Mutations of a minibinder against the quinol monooxygenase YgiN

The target was YgiN, a quinol monooxygenase from Pseudomonadota. Its site comprised a lysine-rich helical face, an adjoining loop and parts of the neighbouring strands.

Target sequence: MDQEVKLVVLIDVQAGKAEQQIRLFNNLKPLVLEEEGCFEYELHRVTDNEDQLVLTERWSSEAAWKAHHETPHMKEASKLTPSFRAGPTKVLRLDLV

Starting sequence of the 92-residue binder: MSRRELKRLLRRLMRKYKRLAKKAKDPEKKKQYIWEFLKAFAALREILEEEIEEKGGGGPGAKKVRKEVKEIDKAFDEVRDLFKDDIKQVSQ

This is the structural model for those sequences.
């Protein structure tokens, strides 16, 4: 039985480019929520850091999460994000305690 | 720097960082080299898309520029496939 996947993704954007990340997210969210096994896909702003965003995700299984990365909309998005992100994302996989 | 010179530099950076990523033994360095490749790719793609728009999308020069986009998109796909597990952690 596959275990649910809960993620927190730390996204640093280039100075002043948070809007580009937010716009991309708003375009992606309806598509991602229609993906098999997507339970949560939410973007947050860090209150005291305008250039840091946090994405929270929850998936029914690792297979669902892996399939997410292979969707056409995520492949196209990955071509754009380096133009406004300041570095690789940091992905934290979480276990409920 | 002229647009032509900038495009040439960005292609050189893409080749450099792909090579460094393939050779890297330290996972964190490999991740950073992949990131540098992706930055150069995104910058180059943006310049090419702007150039297409300047040429009206269907002008005589736009066909050549659309070929350039296809070329770098293939290079991107190759890197994405080659570093599939690493990219999963840098792409969201």
């Amino acid at each position: 039985m596959d275990q649910e996947v809960k993620l927190v993704v730390l996204i640093d954007v280039q100075a002043g480019k948070a809007e580009q990340q937010i716009r991309l997210f708003n375009n992606l969210k309806p598509l991602v929520l229609e993906e098999e096994g997507c339970f949560e896909y939410e973007l947050h702003r860090v209150t005291d850091n305008e250039d840091q965003l946090v994405l929270t995700e929850r998936w029914s299984s690792e297979a669902a999460w892996k399939a997410h990365h292979e969707t056409p909309h995520m492949k196209e998005a990955s071509k754009l994000t380096p133009s406004f992100r300041a570095g690789p994302t940091k992905v934290l996989r979480l276990d409920l305690v | 720097m002229s647009r032509r010179e900038l495009k040439r530099l960005l292609r050189r950076l893409m080749r450099k960082y792909k090579r460094l990523a393939k050779k890297a033994k330290d996972p964190e360095k490999k991740k950073q080299y992949i990131w540098e490749f992706l930055k150069a790719f995104a910058a180059l793609r943006e310049i090419l898309e702007e150039e297409i728009e300047e040429k009206g999308g269907g002008g005589p020069g736009a066909k050549k520029v659309r070929k350039e986009v296809k070329e770098i998109d293939k290079a991107f796909d190759e890197v994405r496939d080659l570093f599939k597990d690493d990219i999963k952690q840098v792409s969201q």

All structures and outcomes reported here were computed from a model and, though plausible, have not been verified by measurement.

Initially, the binder's second helix (Trp35, Leu38, Phe41, Ala42) lay against the target between its Lys79 and Pro88. The third helix ran along the target's helical face, and terminal Gln92 reached the strands. Each mutant was built on, and compared with, the best design so far, termed the incumbent. Residues belong to the binder unless assigned to the target.

Arg80Tyr with Val90Ile left the binder's predicted hold on the target far tighter. Tyr80 kept the arginine's hydrogen bond to the backbone of target His69 and its packing against target Lys75, giving up a salt bridge to target Glu70 but removing a positive charge beside that lysine. Ile90 still touched target Pro88 and added backbone hydrogen bonding to target Thr89. Either change may have helped, and both were carried forward.

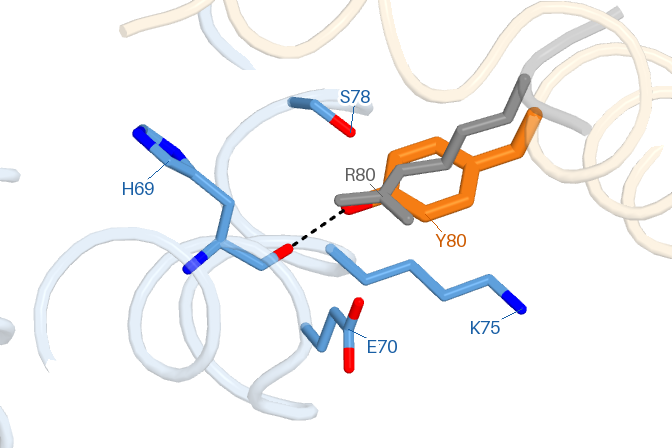
Arg80Tyr, with the old side chain in gray, the new in orange, and target His69, Glu70, Lys75 and Ser78 in blue. Here and below, any dashes link polar atoms that lie close in one sampled model; some don't hold up in repeat predictions, and the text doesn't count them.

Once Gln89Asn was in the sequence, computed affinity was essentially unchanged. This position, late in the third helix, lost its backbone hydrogen bond to target Thr89, perhaps offset by new salt bridges from Asp81 to target Lys75 and from Lys84 to target Glu70. The incumbent was retained.

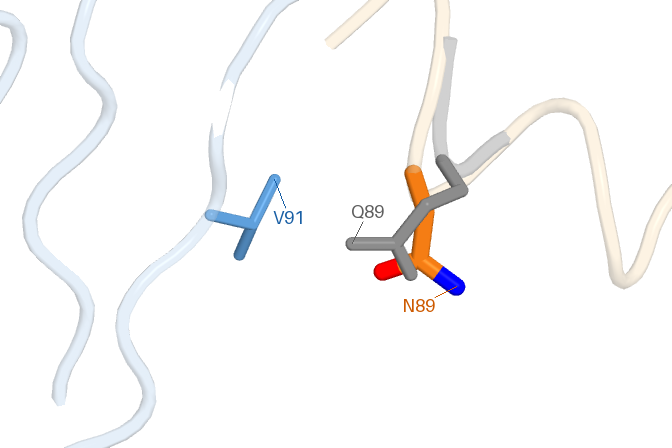
Gln89Asn beside target Val91.

Against the target, the Glu46Gln/Phe76Trp mutant was predicted to perform on par with the incumbent, and it was not kept. Position 46 only grazed target Ser83 in either form. Trp76 covered target Lys75, Ser78 and Lys79 as phenylalanine had, suggesting that a larger ring fitted but added little.

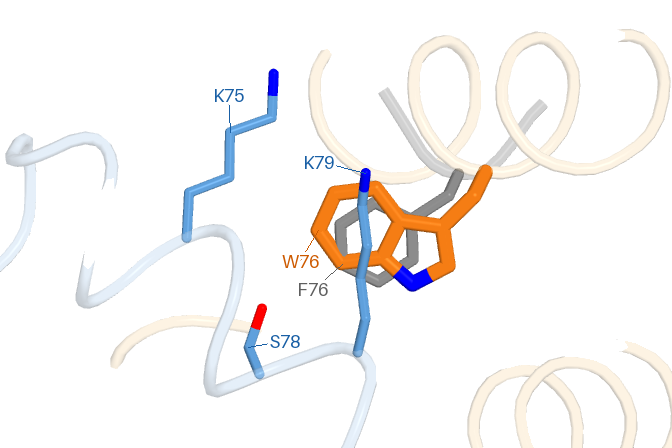
Phe76Trp with target Lys75, Ser78 and Lys79.

Trp35Val and Phe76Gln on the binder sent modelled binding far below the incumbent's. Trp35 had rested on target Pro82, Arg85, Gly87 and Pro88, and Phe76 on the helical face. The mutant could not be placed reliably, so its contacts were unknown, although removing two aromatic rings plausibly cost much of the buried surface.

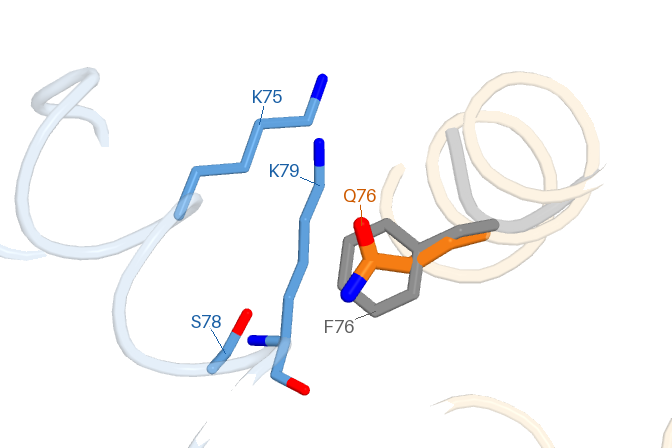
Phe76Gln, laid onto the incumbent's pose, with target Lys75, Ser78 and Lys79.

The Trp35Gly mutant was expected to lose much of its affinity. Glycine made no stable contact with the target, and the main-chain pairing of Ile90 with target Thr89 also disappeared. This single mutation implicated the broad indole as an anchor on the target's proline-rich patch.

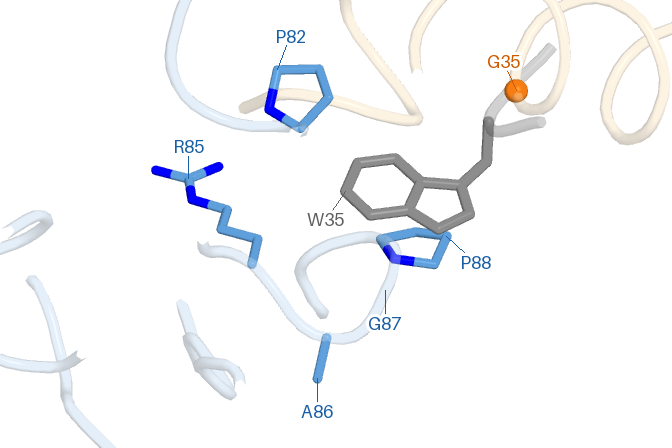
Trp35Gly with target Pro82, Arg85, Ala86, Gly87 and Pro88.

Ala42Trp with Gln92Ser left the modelled hold about as it was. Trp42 extended from target Pro82 to target Ser83, whereas the shorter Ser92 kept target Val9 and Arg85 but lost target His69, Thr89 and Val91. The effects may have cancelled or each been small, and neither mutation was adopted.

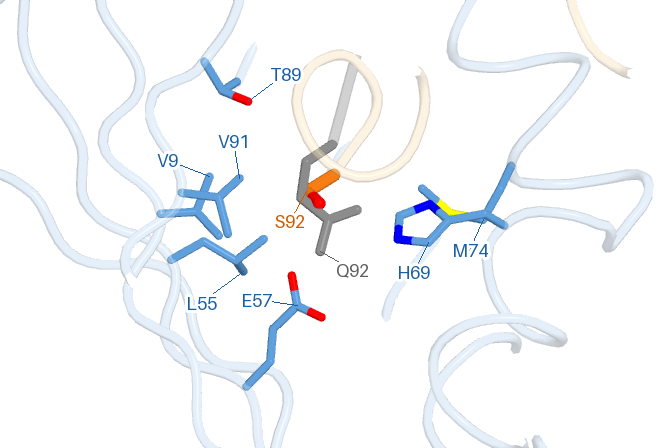
Gln92Ser with target residues including Val9, His69, Thr89 and Val91.

With Leu38Arg and Ala42Ile in the sequence, predicted affinity was far lower. Both original residues had leaned on target Pro82. Arg38 formed hydrogen bonds to target Ser78 and Thr81 but brought its charge close to target Arg85, while Ile42 made only marginal contact. Repulsion or a poor fit of the branched isoleucine could have been responsible.

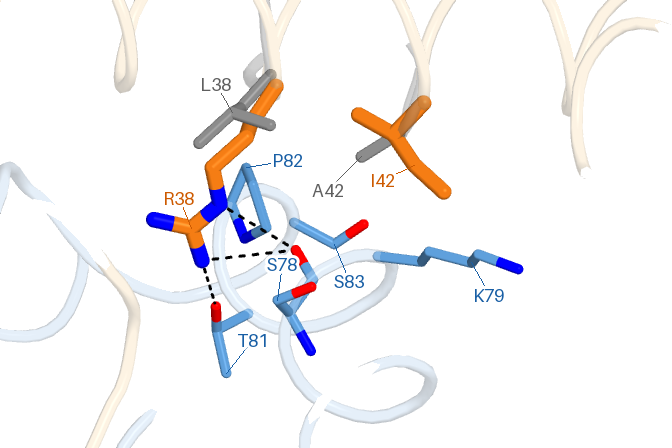
Leu38Arg and Ala42Ile with target Ser78, Lys79, Thr81, Pro82 and Ser83.

The Trp35Ser/Asp77Gln mutant performed far worse than the incumbent in the predictions, and no dependable binding geometry emerged. It lacked both the indole that had covered the target loop and the carboxylate that had paired with target Lys75. Given Trp35Gly, losing the indole may have sufficed.

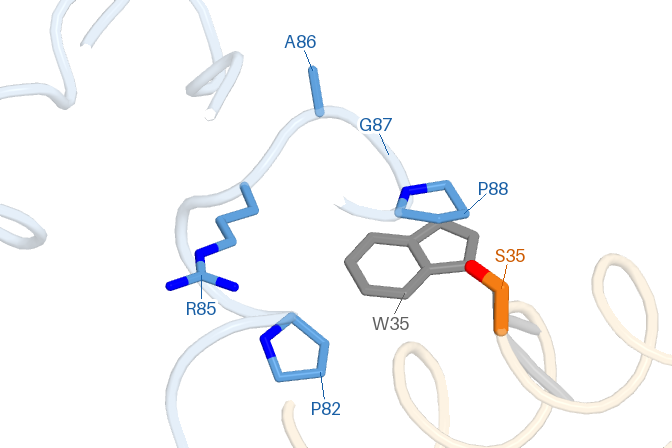
Trp35Ser, laid onto the incumbent's pose, with target Pro82 and Arg85 to Pro88.

Asp73Met and Asp77Gln brought computed binding sharply down, again without a trustworthy pose. In the incumbent, Asp73 had only brushed target Lys79, while Asp77 bridged to target Lys75. Negative charge on the third helix probably complemented these lysines, although the two mutations were not separated.

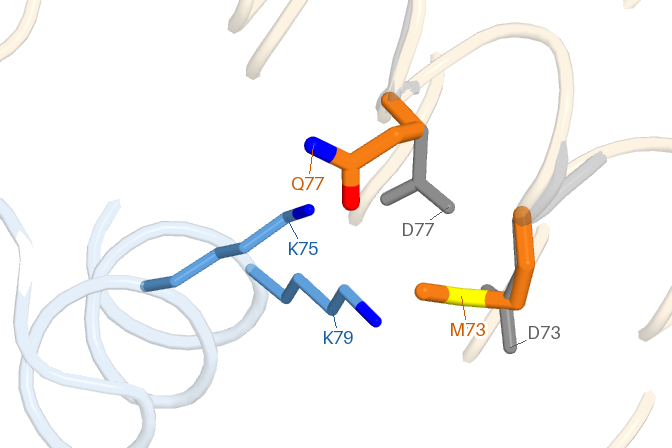
Asp73Met and Asp77Gln, laid onto the incumbent's pose, with target Lys75 and Lys79.

The Tyr80Gln mutant was predicted to lose affinity. Glutamine lacked the hydrogen bond to the backbone of target His69 and scarcely reached target Lys75, which also lost its contacts with binder Phe76 and Asp77. Neutrality at position 80 thus seemed insufficient without the reach and packing of tyrosine.

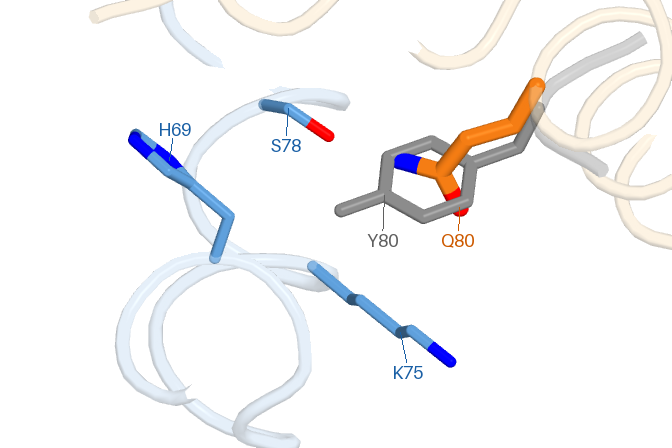
Tyr80Gln with target His69, Lys75 and Ser78.

Phe41Pro with Ile90Val left the predicted hold looser than the incumbent's. Pro41 lost the ring's packing against target Lys79, and proline also tends to distort a helix. Val90, the starting residue, stayed on target Pro88 without the backbone hydrogen bonds to target Thr89. Either loss could have contributed.

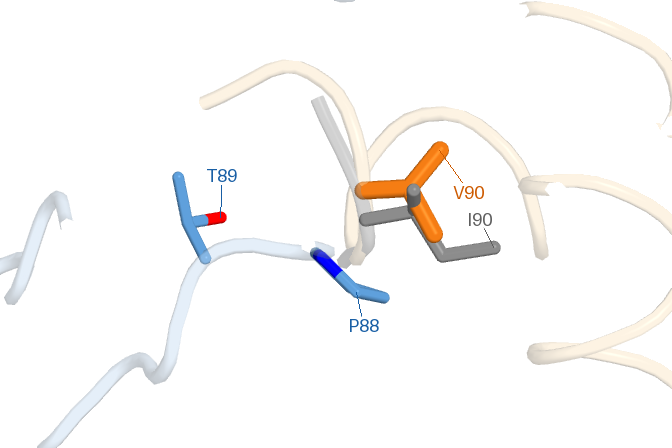
Ile90Val with target Pro88 and Thr89.

Once Leu38Val and Phe76Val were introduced, modelled affinity was much lower. Val38 still met target Pro82, but Val76 retained only target Lys79, losing target Lys75 and Ser78. Ile90 also lost its packing on target Pro88. The contacts pointed toward the missing ring at position 76, though valine's low helix propensity might have mattered at both sites.

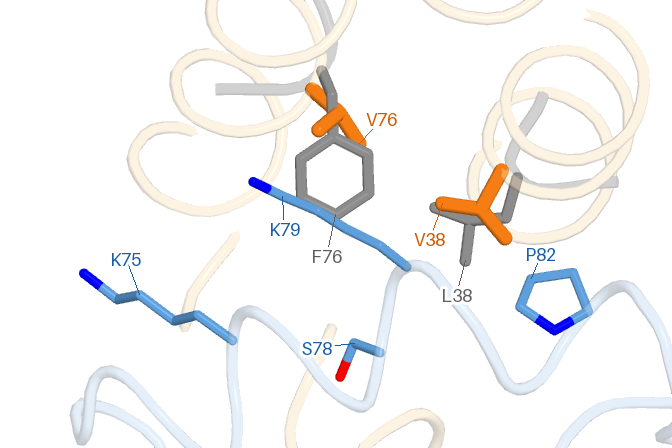
Phe76Val and Leu38Val with target Lys75, Ser78, Lys79 and Pro82.

Against the target, Phe41Pro alone was computed to perform worse than the incumbent. Position 41 again left target Lys79, and new salt bridges to that lysine from binder Asp73 and Asp77 apparently did not compensate. Proline could therefore account for the earlier decline with Ile90Val, leaving the contribution of Ile90 uncertain.

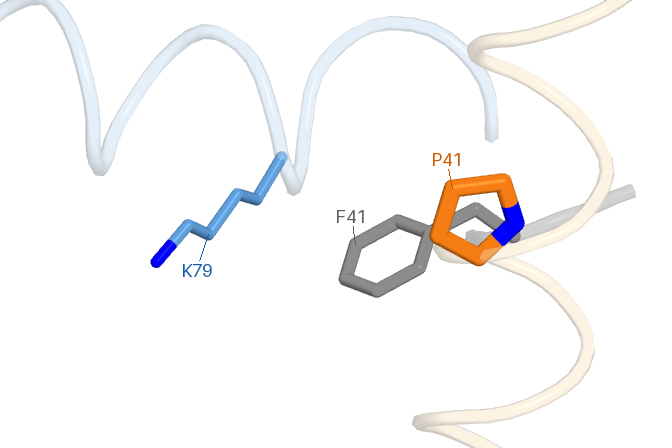
Phe41Pro beside target Lys79.

With Lys39Val on the binder, predicted binding stayed roughly level, and the incumbent stood. The lysine, in the second helix, had lain against target Pro82, which valine hardly reached, so this contact appeared dispensable.

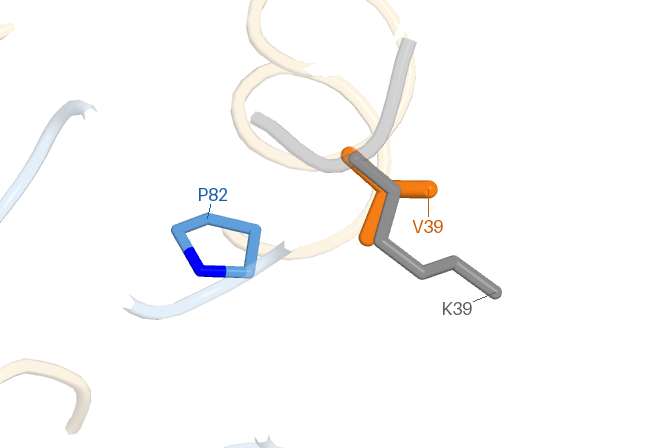
Lys39Val beside target Pro82.

The Phe41Gly mutant was expected to lose a great deal of affinity. Contact between position 41 and target Lys79 vanished, and Phe76 came away from target Lys75 and Ser78. A ring at position 41 may have supported the neighbouring packing, and flexible glycine may also have weakened the helix.

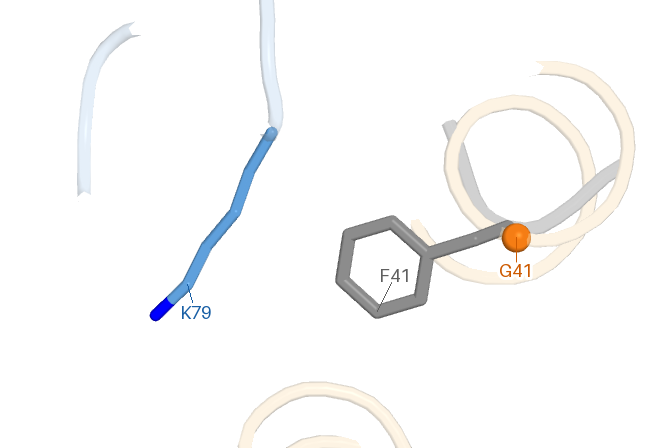
Phe41Gly beside target Lys79.

Lys84Leu left the computed hold far tighter than the incumbent's. The lysine, in the third helix, had only skirted target Glu70, whereas leucine settled against target Lys66, His69 and Glu70. Binder Tyr80 also gained packing on target His69 and Ser78. A nonpolar side chain presumably suited the histidine ring and the aliphatic stems flanking it. This mutant became the incumbent.

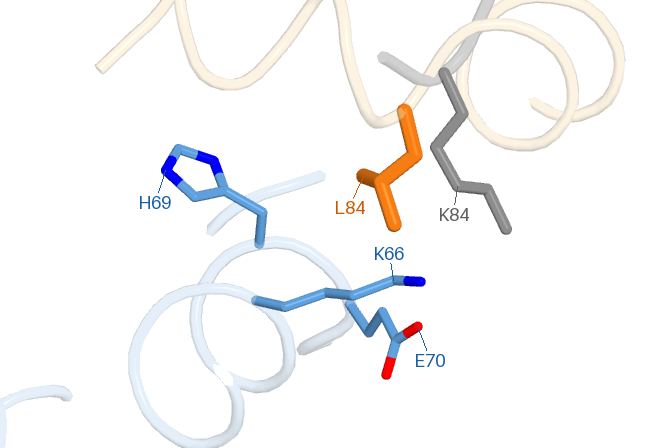
Lys84Leu with target Lys66, His69 and Glu70.

Once Phe41His and Lys88Met were added, predicted affinity was higher, and both were kept. His41 preserved a ring against target Lys79. Met88 gave up a salt bridge to target Glu62 but still lay on target Trp65, Lys66 and His69, while binder Asp85 gained a salt bridge to target Lys66. Removing a positive charge beside that lysine may have helped, but neither mutation was tested alone.

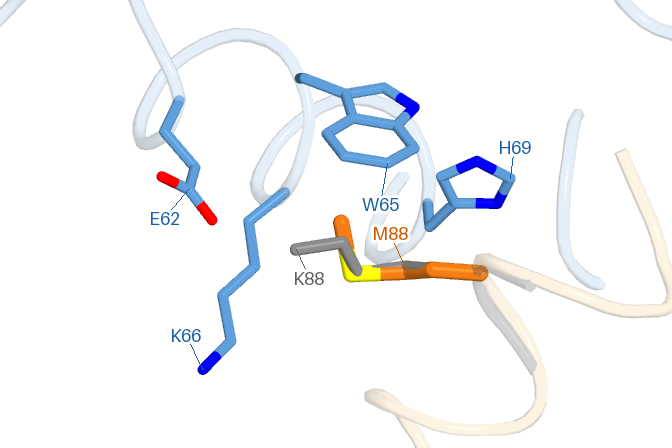
Lys88Met with target Glu62, Trp65, Lys66 and His69.

The best design overall combined Phe41His, Arg80Tyr, Lys84Leu, Lys88Met and Val90Ile. It was predicted to bind far better than the starting design, and its interface was modelled with confidence.

Final sequence: MSRRELKRLLRRLMRKYKRLAKKAKDPEKKKQYIWEFLKAHAALREILEEEIEEKGGGGPGAKKVRKEVKEIDKAFDEVYDLFLDDIMQISQ

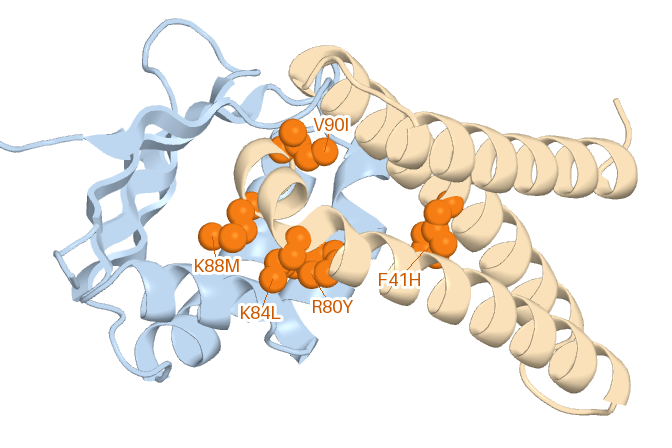
The final complex, with the target in pale blue, the binder in pale orange and side chains differing from the start as orange spheres.

Taken together, the predictions favored rings at four binder positions: tryptophan at 35 over target Pro82 and Pro88, phenylalanine or histidine at 41 against target Lys79, phenylalanine or tryptophan at 76 over target Ser78 and Lys79, and tyrosine at 80 reaching target His69. Near target Lys66 and His69 they favored nonpolar side chains, clearly leucine at 84 and possibly methionine at 88. Aspartates at 73, 77, 81 and 85 faced the target's lysines, and the binder's terminal backbone bonded to target Thr89, while positions 39, 46, 89 and 92 tolerated the substitutions tried. The predictions disfavored replacing the rings with smaller, nonaromatic residues, especially glycine, and placing proline at 41. Less certainly, because the mutations came in pairs, they also disfavored positive charge beside target Arg85 and neutralizing the aspartates at 73 and 77.